# Mutating a minibinder against a Xaa-Pro dipeptidyl-peptidase-like protein

The target was a Xaa-Pro dipeptidyl-peptidase-like domain-containing protein from Pseudomonadota.

Target sequence: MIATNSEIQDGMRIDWNVPIEMDDGLVLRADIFRPVDSGRYPVILTYGPYAKGLSFQKGYPSAWERMVDEHPDVAAGSTNKYQNWEVVDPEKWVPDDYVCIRVDSRGCGYSPGFVDPFSPRETLDFANCIEWAGRQEWSNGKVGLNGVSYYGINQWQVASLQPKHLSAMCVWEGASDWYRDMTHHGGILSTFWANWYDMQVKTVQYGLGTNGPKNDITGDWVCGSETLKSETCLRIDADLVMRFMHIHLMMITIDCVQRFGTR

Starting binder sequence: QRLLVVVPPSSGSGATIADYMEEREIMKKEMGWPDVDIIVVRWNDKTKKFEYYANGERKESLEEAIEFLKKREKEREAAS

Co-folded model of the target and the binder:
């Protein structure tokens, strides 16, 4: 399949909305940031629901302003045009000969399908993307993951499938300096997941079309064609809340296993 | 060889280094990752510095932690 748009900008070769076909035939979309020179490079990949086309500054302006005020080195040495929520800045990595890939998960942003967070289907999609990235002509076959929160949790899940090209994972499990507005406890966690869905996932679901955000760089609609109805979102929301209660219980179980390891 | 880098919470409620070493054993035995190495990067709020552990051993930097694991990998290859 062919990338929707490719360009050289800000010292990077950028391929927008690259199609990645899953084992069930659904095509997810990714943005790929590569060194300009030909070569085979290690890959940093993220997979998740926060929409690759929504900039950090547009989607999370208060968090962006606070982060830059408290850690000005984050913004230094970058145009910050490619900053996304909880994803590496490609302008910090591509000059060091890394490929950076951000994939819109199934049903989110520019990727079709229906949102199904932390599901076995999503985990298999993630593994498909890792293996796809490892086989590309610009890849050296080594794919590393980096992620915070959602993008950290799903790394534990995909590791269980043992993707051949998965070489490293960097999991940020609750470092408080970038989670300042977030909760760390199970009781507060249920409130967090309800707010999380409404604020961060529902607003960037695939199918919003012109009712969703616009990509400030490409000028394209972040969430594809307009296909969602309000009633459909409500039903999906209820099922999603039940799924999050289940995931929350799963995460508590994992924590209990870790605590047993200290006995 | 697969590498996991974990950045736990800075205080109180997080897993200990021993917890992550037990997690390493679970990953090896139950998740099919027999050669996993773990680097823990922990923020110390009192000193305002990061602390680094490579498979449970304290290191002074991330580079030192990585070099320690590379040396151990070479020793495993030589023993085979």
């Amino acid at each position: 399949m062919i990338a929707t748009n490719s360009e050289i900008q800000d010292g990077m070769r950028i391929d927008w909305n690259v199609p990645i076909e899953m084992d069930d035939g659904l095509v997810l979309r990714a943005d790929i940031f590569r060194p300009v020179d030909s070569g085979r490079y290690p890959v940093i990949l993220t997979y998740g629901p926060y929409a690759k086309g929504l900039s950090f500054q547009k989607g999370y302006p208060s968090a962006w302003e606070r982060m830059v005020d408290e850690h000005p080195d984050v913004a230094a040495g970058s145009t910050n045009k490619y900053q996304n929520w909880e994803v590496v800045d490609p302008e910090k990595w591509v000059p060091d000969d890394y490929v950076c890939i951000r994939v819109d998960s199934r049903g989110c942003g520019y990727s079709p399908g229906f949102v199904d967070p932390f599901s076995p289907r999503e985990t298999l999609d993630f593994a498909n993307c890792i293996e796809w990235a490892g086989r590309q002509e610009w890849s050296n076959g080594k794919v590393g993951l980096n992620g915070v929160s959602y993008y950290g949790i799903n790394q534990w899940q995909v590791a269980s499938l043992q993707p051949k090209h998965l070489s490293a994972m960097c999991v940020w499990e609750g470092a408080s300096d970038w989670y300042r507005d977030m909760t760390h406890h199970g009781g507060i966690l249920s409130t967090f997941w309800a707010n999380w869905y409404d604020m961060q996932v529902k607003t960037v679901q695939y199918g919003l079309g012109t009712n969703g955000p616009k990509n400030d760089i490409t000028g394209d609609w972040v969430c594809g064609s307009e296909t969602l109805k309000s009633e459909t979102c409500l039903r999906i929301d209820a099922d999603l809340v039940m799924r999050f209660m289940h995931i929350h219980l799963m995460m508590i179980t994992i924590d209990c296993v870790q605590r047993f390891g200290t006995r | 060889q697969r590498l996991l880098v974990v950045v736990p919470p800075s205080s109180g409620s997080g897993a200990t280094i021993a917890d992550y070493m037990e997690e390493r054993e679970i990953m090896k035995k139950e998740m099919g990752w027999p050669d996993v190495d773990i680097i823990v990067v922990r923020w110390n709020d009192k000193t305002k510095k990061f602390e680094y552990y490579a498979n449970g051993e304290r290191k002074e930097s991330l580079e030192e932690a990585i070099e320690f694991l590379k040396k151990r990998e070479k020793e495993r290859e030589a023993a085979s």

All structures and binding outcomes described here were predicted by computation, and none was measured.

## 1. Positions 3 and 7

The binder mutations p.Leu3Arg and p.Val7Leu were together predicted to be deleterious. They added charge and bulk to the first strand. Neither this variant nor the starting design could be placed reliably on the target, so contacts offered no explanation. The starting sequence remained the working design.

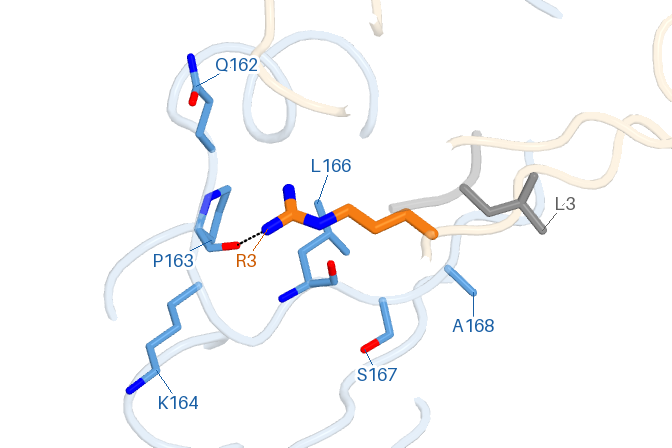
The p.Leu3Arg site, with the old side chain gray, the new one orange and target residues, including Leu166 and Ser167, blue. Each close-up shows one of several predicted models, with close polar atoms joined by dashes; some don't hold up in repeat predictions, and the text doesn't count them.

## 2. Positions 3 and 31

Computed binding went down with p.Leu3Glu and p.Met31Tyr. The first strand gained an acid and a loop gained an aromatic ring, but the binding mode stayed uncertain, and neither mutation could be blamed alone.

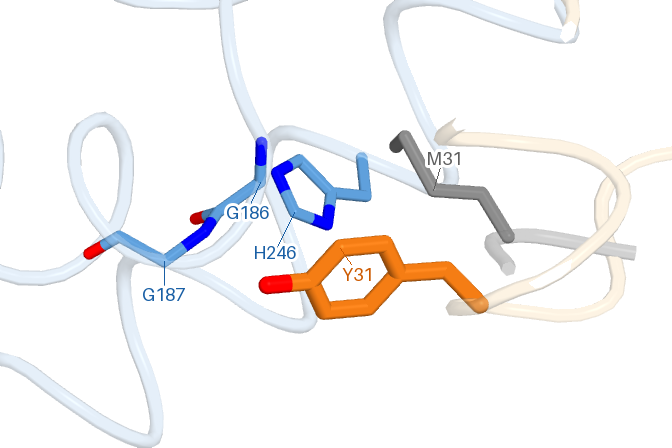
The p.Met31Tyr site with target Gly186, Gly187 and His246.

## 3. Position 23

The mutation p.Glu23Met was predicted to be neutral. Exchanging a carboxylate on the first helix for a flexible, nonpolar side chain still produced no well-defined complex.

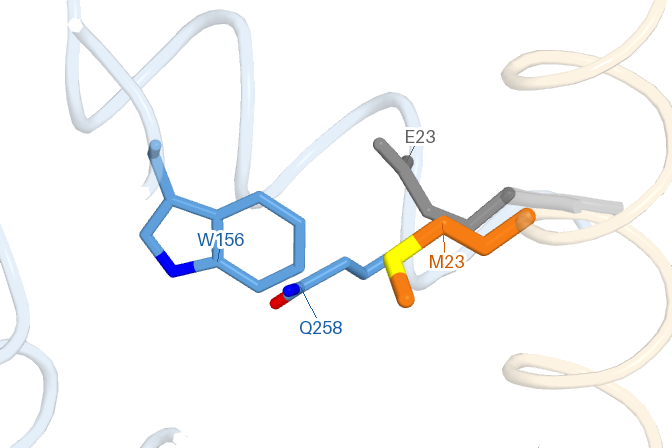
The p.Glu23Met site with target Trp156 and Gln258.

## 4. Position 23

With p.Glu23Asp, computed binding was essentially unchanged. The helix kept its negative charge on a shorter side chain, and the binder's placement remained unresolved.

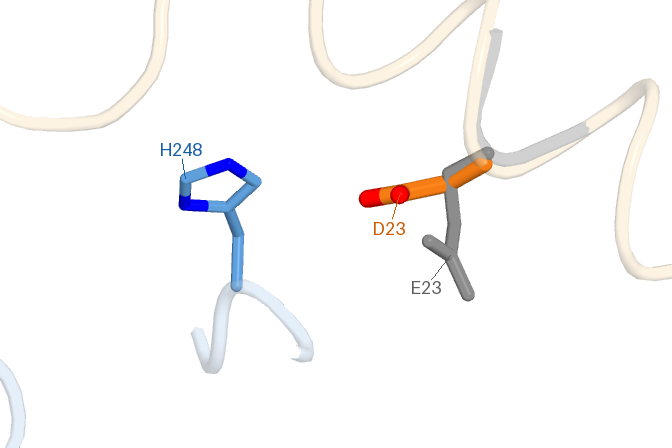
The p.Glu23Asp site with target His248.

## 5. Positions 5 and 9

Combining p.Val5Asn and p.Pro9Val lowered computed binding. Both lay in the first strand, where polar asparagine may have been a poor substitute for strand-favoring valine, though no dependable contacts supported that reading. The working design was still the original.

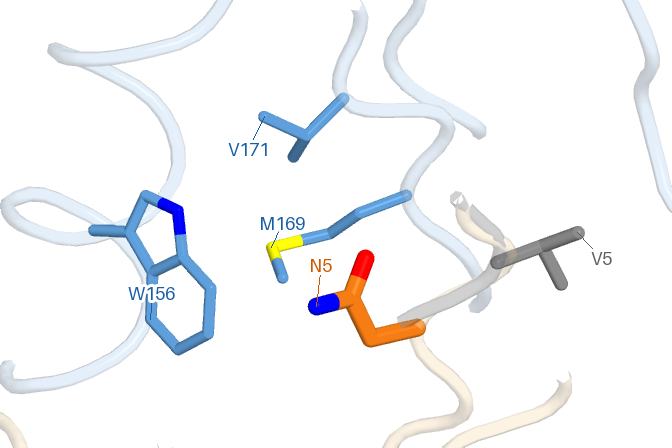
The p.Val5Asn site with target Trp156, Met169 and Val171.

## 6. Positions 6 and 8

The pair p.Val6Met and p.Pro8Ile was predicted to be beneficial, and both entered the working design. A well-defined complex appeared for the first time. In the binder's first strand, Met6 grazed target Trp156 and Val171, while Ile8 rested against target Glu173.

Proline lacks the backbone NH used in strand pairing, so removing it plausibly helped this strand lie along the target's. The two mutations were not tested separately, however.

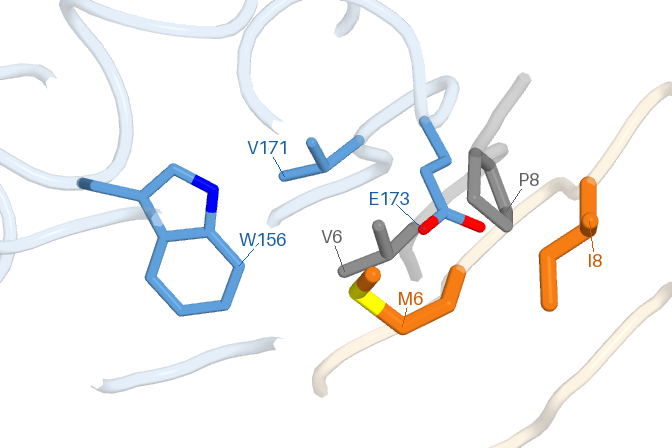
The p.Val6Met and p.Pro8Ile sites with target Trp156, Val171 and Glu173.

## 7. Position 23

Computed binding held steady with p.Glu23Leu, which was not retained. Like glutamate, leucine only brushed target Trp156, though it also just reached Val257. The binder shifted and its Met31 lost contact with target Ser160, perhaps offsetting any small hydrophobic gain.

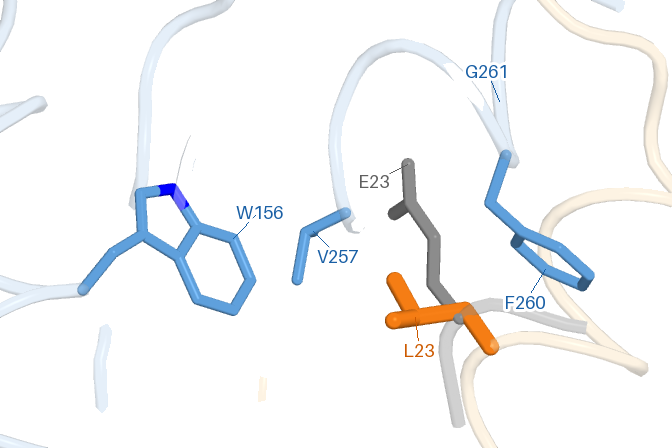
The p.Glu23Leu site with target Trp156, Val257, Phe260 and Gly261.

## 8. Positions 27 and 32

The variant carrying p.Met27Val and p.Gly32Tyr was predicted to be deleterious. The binder's helical Met27 had packed against target Met169, and its loop residue Gly32 had skimmed target Gln162; now no reliable complex emerged. Valine's shorter reach and low helix propensity, or the loss of glycine's flexibility, could have been responsible.

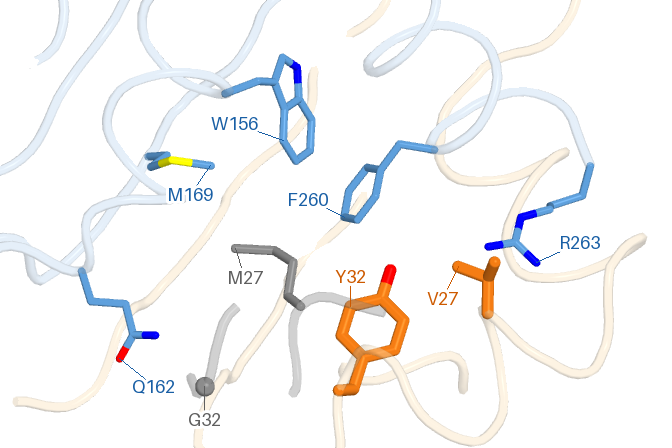
The p.Met27Val and p.Gly32Tyr sites with target residues including Trp156, Gln162 and Met169.

## 9. Position 27

The prediction for p.Met27Leu was neutral, and methionine stayed. Leucine preserved the packing against target Met169 and added Trp156. Another helix-friendly hydrophobic residue thus seemed acceptable, although the extra contact brought no evident advantage.

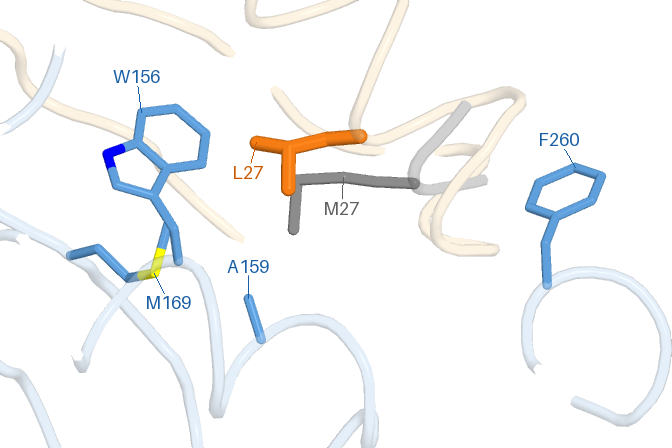
The p.Met27Leu site with target Trp156, Ala159, Met169 and Phe260.

## 10. Positions 3 and 7

Together, p.Leu3Trp and p.Val7Leu drove computed binding down. Binder Leu3 had formed backbone hydrogen bonds with target Ser167 and Met169. Binder Val7 had done so with target Val171 and Glu173 while leaning on Trp172.

The variant had no clear binding mode. Although backbone bonds do not involve side chains, a bulky indole or the loss of valine's β-branching may have disfavored the geometry they required.

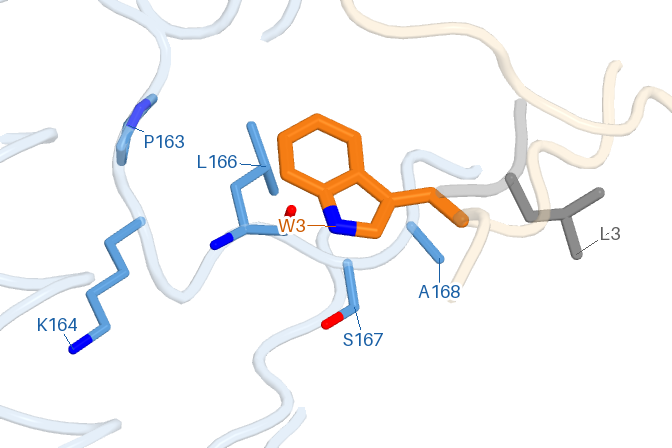
The p.Leu3Trp site with target residues including Leu166, Ser167 and Ala168.

## 11. Position 23

The charge reversal p.Glu23Lys was predicted to be neutral and was not adopted. Contact with target Trp156 stayed marginal, while a shift brought binder Tyr20 against target Glu173. Charge at position 23 appeared to matter little.

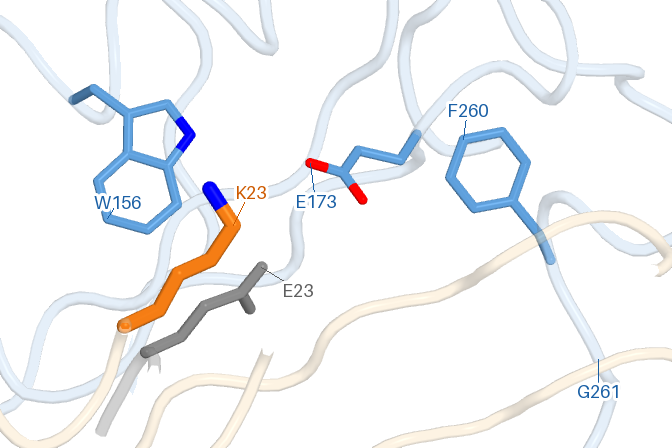
The p.Glu23Lys site with target Trp156, Glu173, Phe260 and Gly261.

## 12. Position 33

Computed binding went up with p.Trp33Tyr, which joined the working design. Like tryptophan, this loop tyrosine packed against target Ala159 and hydrogen-bonded to its backbone, but its other target partner changed from Leu166 to Gln162. The binder moved, and its Arg2 lost a hydrogen bond to the backbone of target Pro163. The smaller ring may have allowed better seating while still supplying a hydrogen-bond donor.

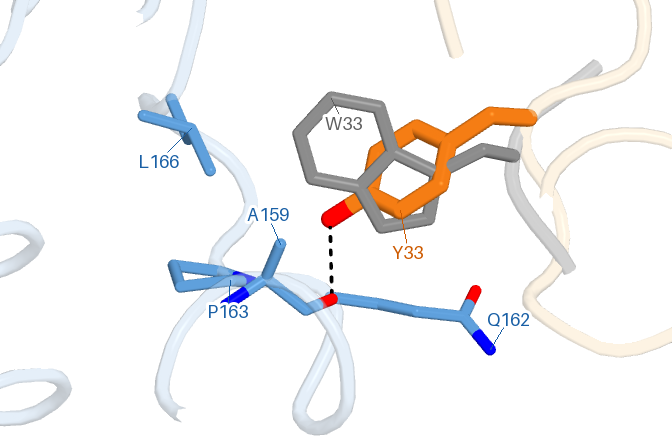
The p.Trp33Tyr site with target Ala159, Gln162, Pro163 and Leu166.

## 13. Position 6

The reversion p.Met6Val left computed binding about level, so the working design kept methionine. Either residue paired with the backbone of target Met169 and Val171 and packed against Cys170, suggesting that the strand had slipped by one residue when Tyr33 arrived.

With valine, the binder shifted and its Ser10 hydrogen-bonded to the backbone of target Gly174. The neutral result hinted that p.Pro8Ile had mattered more in variant 6.

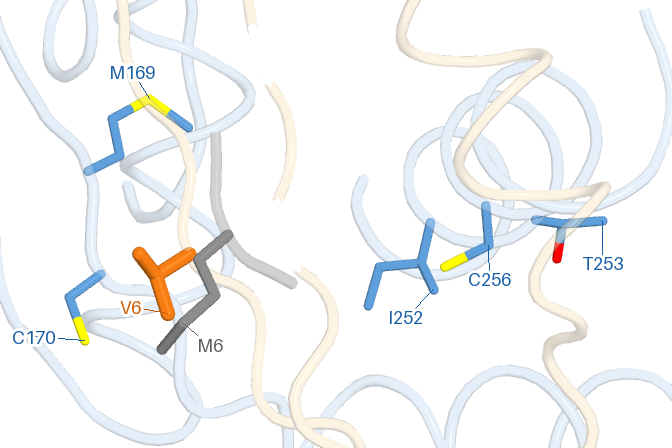
The p.Met6Val site with target residues including Met169 and Cys170.

## 14. Positions 6, 13, 14 and 32

The combination of p.Met6Arg, p.Ser13Met, p.Gly14Gln and p.Gly32Asn was predicted to be strongly deleterious, and the complex became ill-defined. In the binder's loops, Ser13 and Gly14 had lightly touched target Arg180, as Gly32 had target Gln162. Placing a charge in the paired strand beside target Cys170 may have been costly, as may replacing two glycines, but the effects could not be separated.

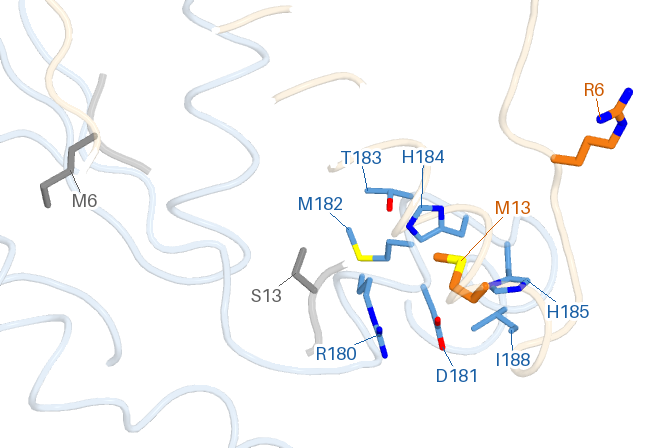
The p.Met6Arg and p.Ser13Met sites with target residues including Arg180, Asp181 and Met182.

## 15. Positions 27 and 38

Introducing p.Met27Phe and p.Ile38Phe raised computed binding, and both were carried forward. Binder Met27 had by then rested on target Trp156; in the repositioned complex, Phe27 covered target Trp156, Ala159 and Met169. On the binder's second strand, Phe38 also reached Trp156, whereas isoleucine had lacked a consistent partner. The two rings probably enclosed the target's indole more fully, though their individual contributions were unknown.

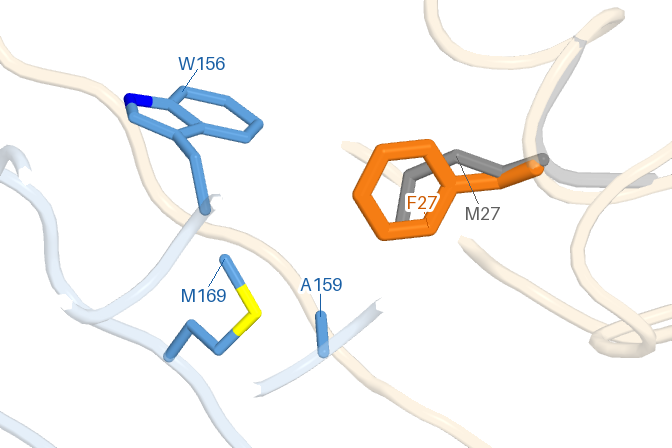
The p.Met27Phe site with target Trp156, Ala159 and Met169.

## 16. Position 27

With p.Phe27Glu, computed binding fell sharply. The ring that had lain against target Trp156, Ala159 and Met169 was gone, and the binder could no longer be placed with confidence. This nonpolar patch presumably offered a carboxylate nothing in return for shedding its water. Phenylalanine was kept.

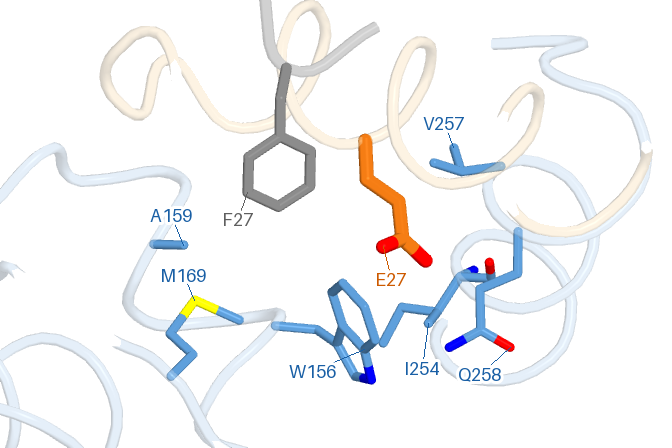
The p.Phe27Glu site with target residues including Trp156, Ala159 and Met169.

## 17. Positions 2, 6, 23 and 42

The set p.Arg2His, p.Met6Val, p.Glu23Lys and p.Arg42Leu was predicted to be beneficial and was adopted. In the binder, loop residue 2 still grazed target Leu166 and Ser167, Val6 maintained the strand pairing, and second-strand residue 42 still had no regular partner. Lys23 packed against target Trp156, which glutamate had only brushed.

As the binder shifted, its Asp19 formed a salt bridge with target Arg180, its Ser13 met target Asp177, and its Phe27 left target Met169. Since p.Met6Val and p.Glu23Lys had each been neutral in earlier backgrounds, the gain may have come from the arginine replacements or from the combination.

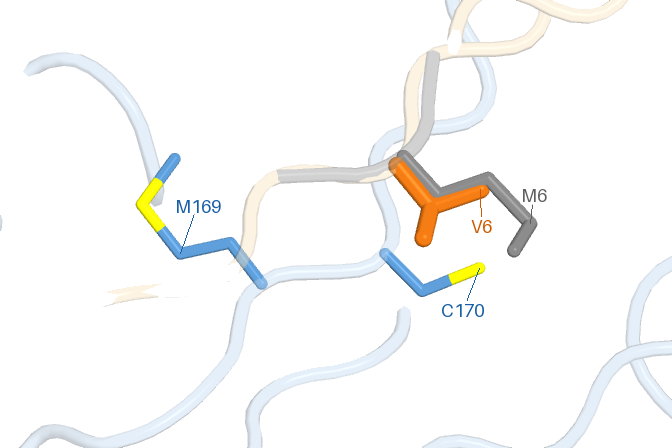
The p.Met6Val site with target Met169 and Cys170.

## The final design and the target's preferences

Variant 17 was the best design overall, with computed binding far above that of the start. It carried p.Arg2His, p.Pro8Ile, p.Glu23Lys, p.Met27Phe, p.Trp33Tyr, p.Ile38Phe and p.Arg42Leu, position 6 having returned to valine.

Final binder sequence: QHLLVVVIPSSGSGATIADYMEKREIFKKEMGYPDVDFIVVLWNDKTKKFEYYANGERKESLEEAIEFLKKREKEREAAS

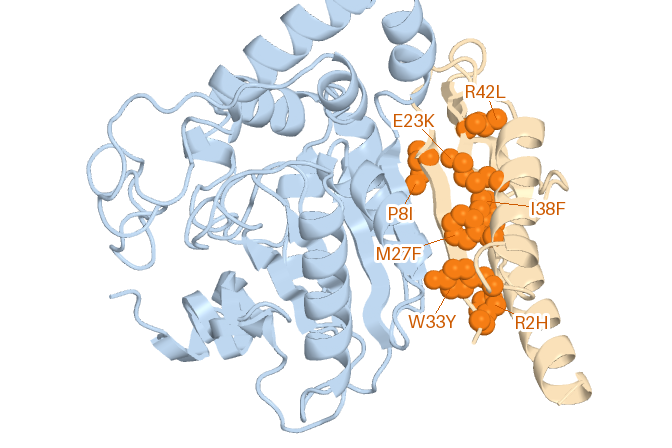
The final complex, with the target pale blue, the binder pale orange and side chains differing from the start as orange spheres.

The predictions favored a hydrophobic first strand paired with the target from Ser167 to Glu173. Binder Leu4, Val6 and Ile8 supplied backbone hydrogen bonds, extended by Ser10, while Leu3, Val5 and Val7 added packing. Position 6 accepted valine or methionine.

They also favored aromatic residues around target Trp156 and Ala159: phenylalanine at binder positions 27 and 38, and a hydrogen-bonding tyrosine at 33, supported by Met31. Polar contacts completed the modelled interface, with binder Asp19 and the Ser13 and Gly14 backbones engaging target Arg180, and binder Tyr20 bonding to target Glu173. Position 23 tolerated varied chemistry.

The clearest thing to avoid, by these predictions, was an acid at position 27. Less certain, because the mutations came in groups, were the cases against proline at 8, charged, polar or oversized residues in the first strand, leucine at 7, and replacing Gly14 or Gly32.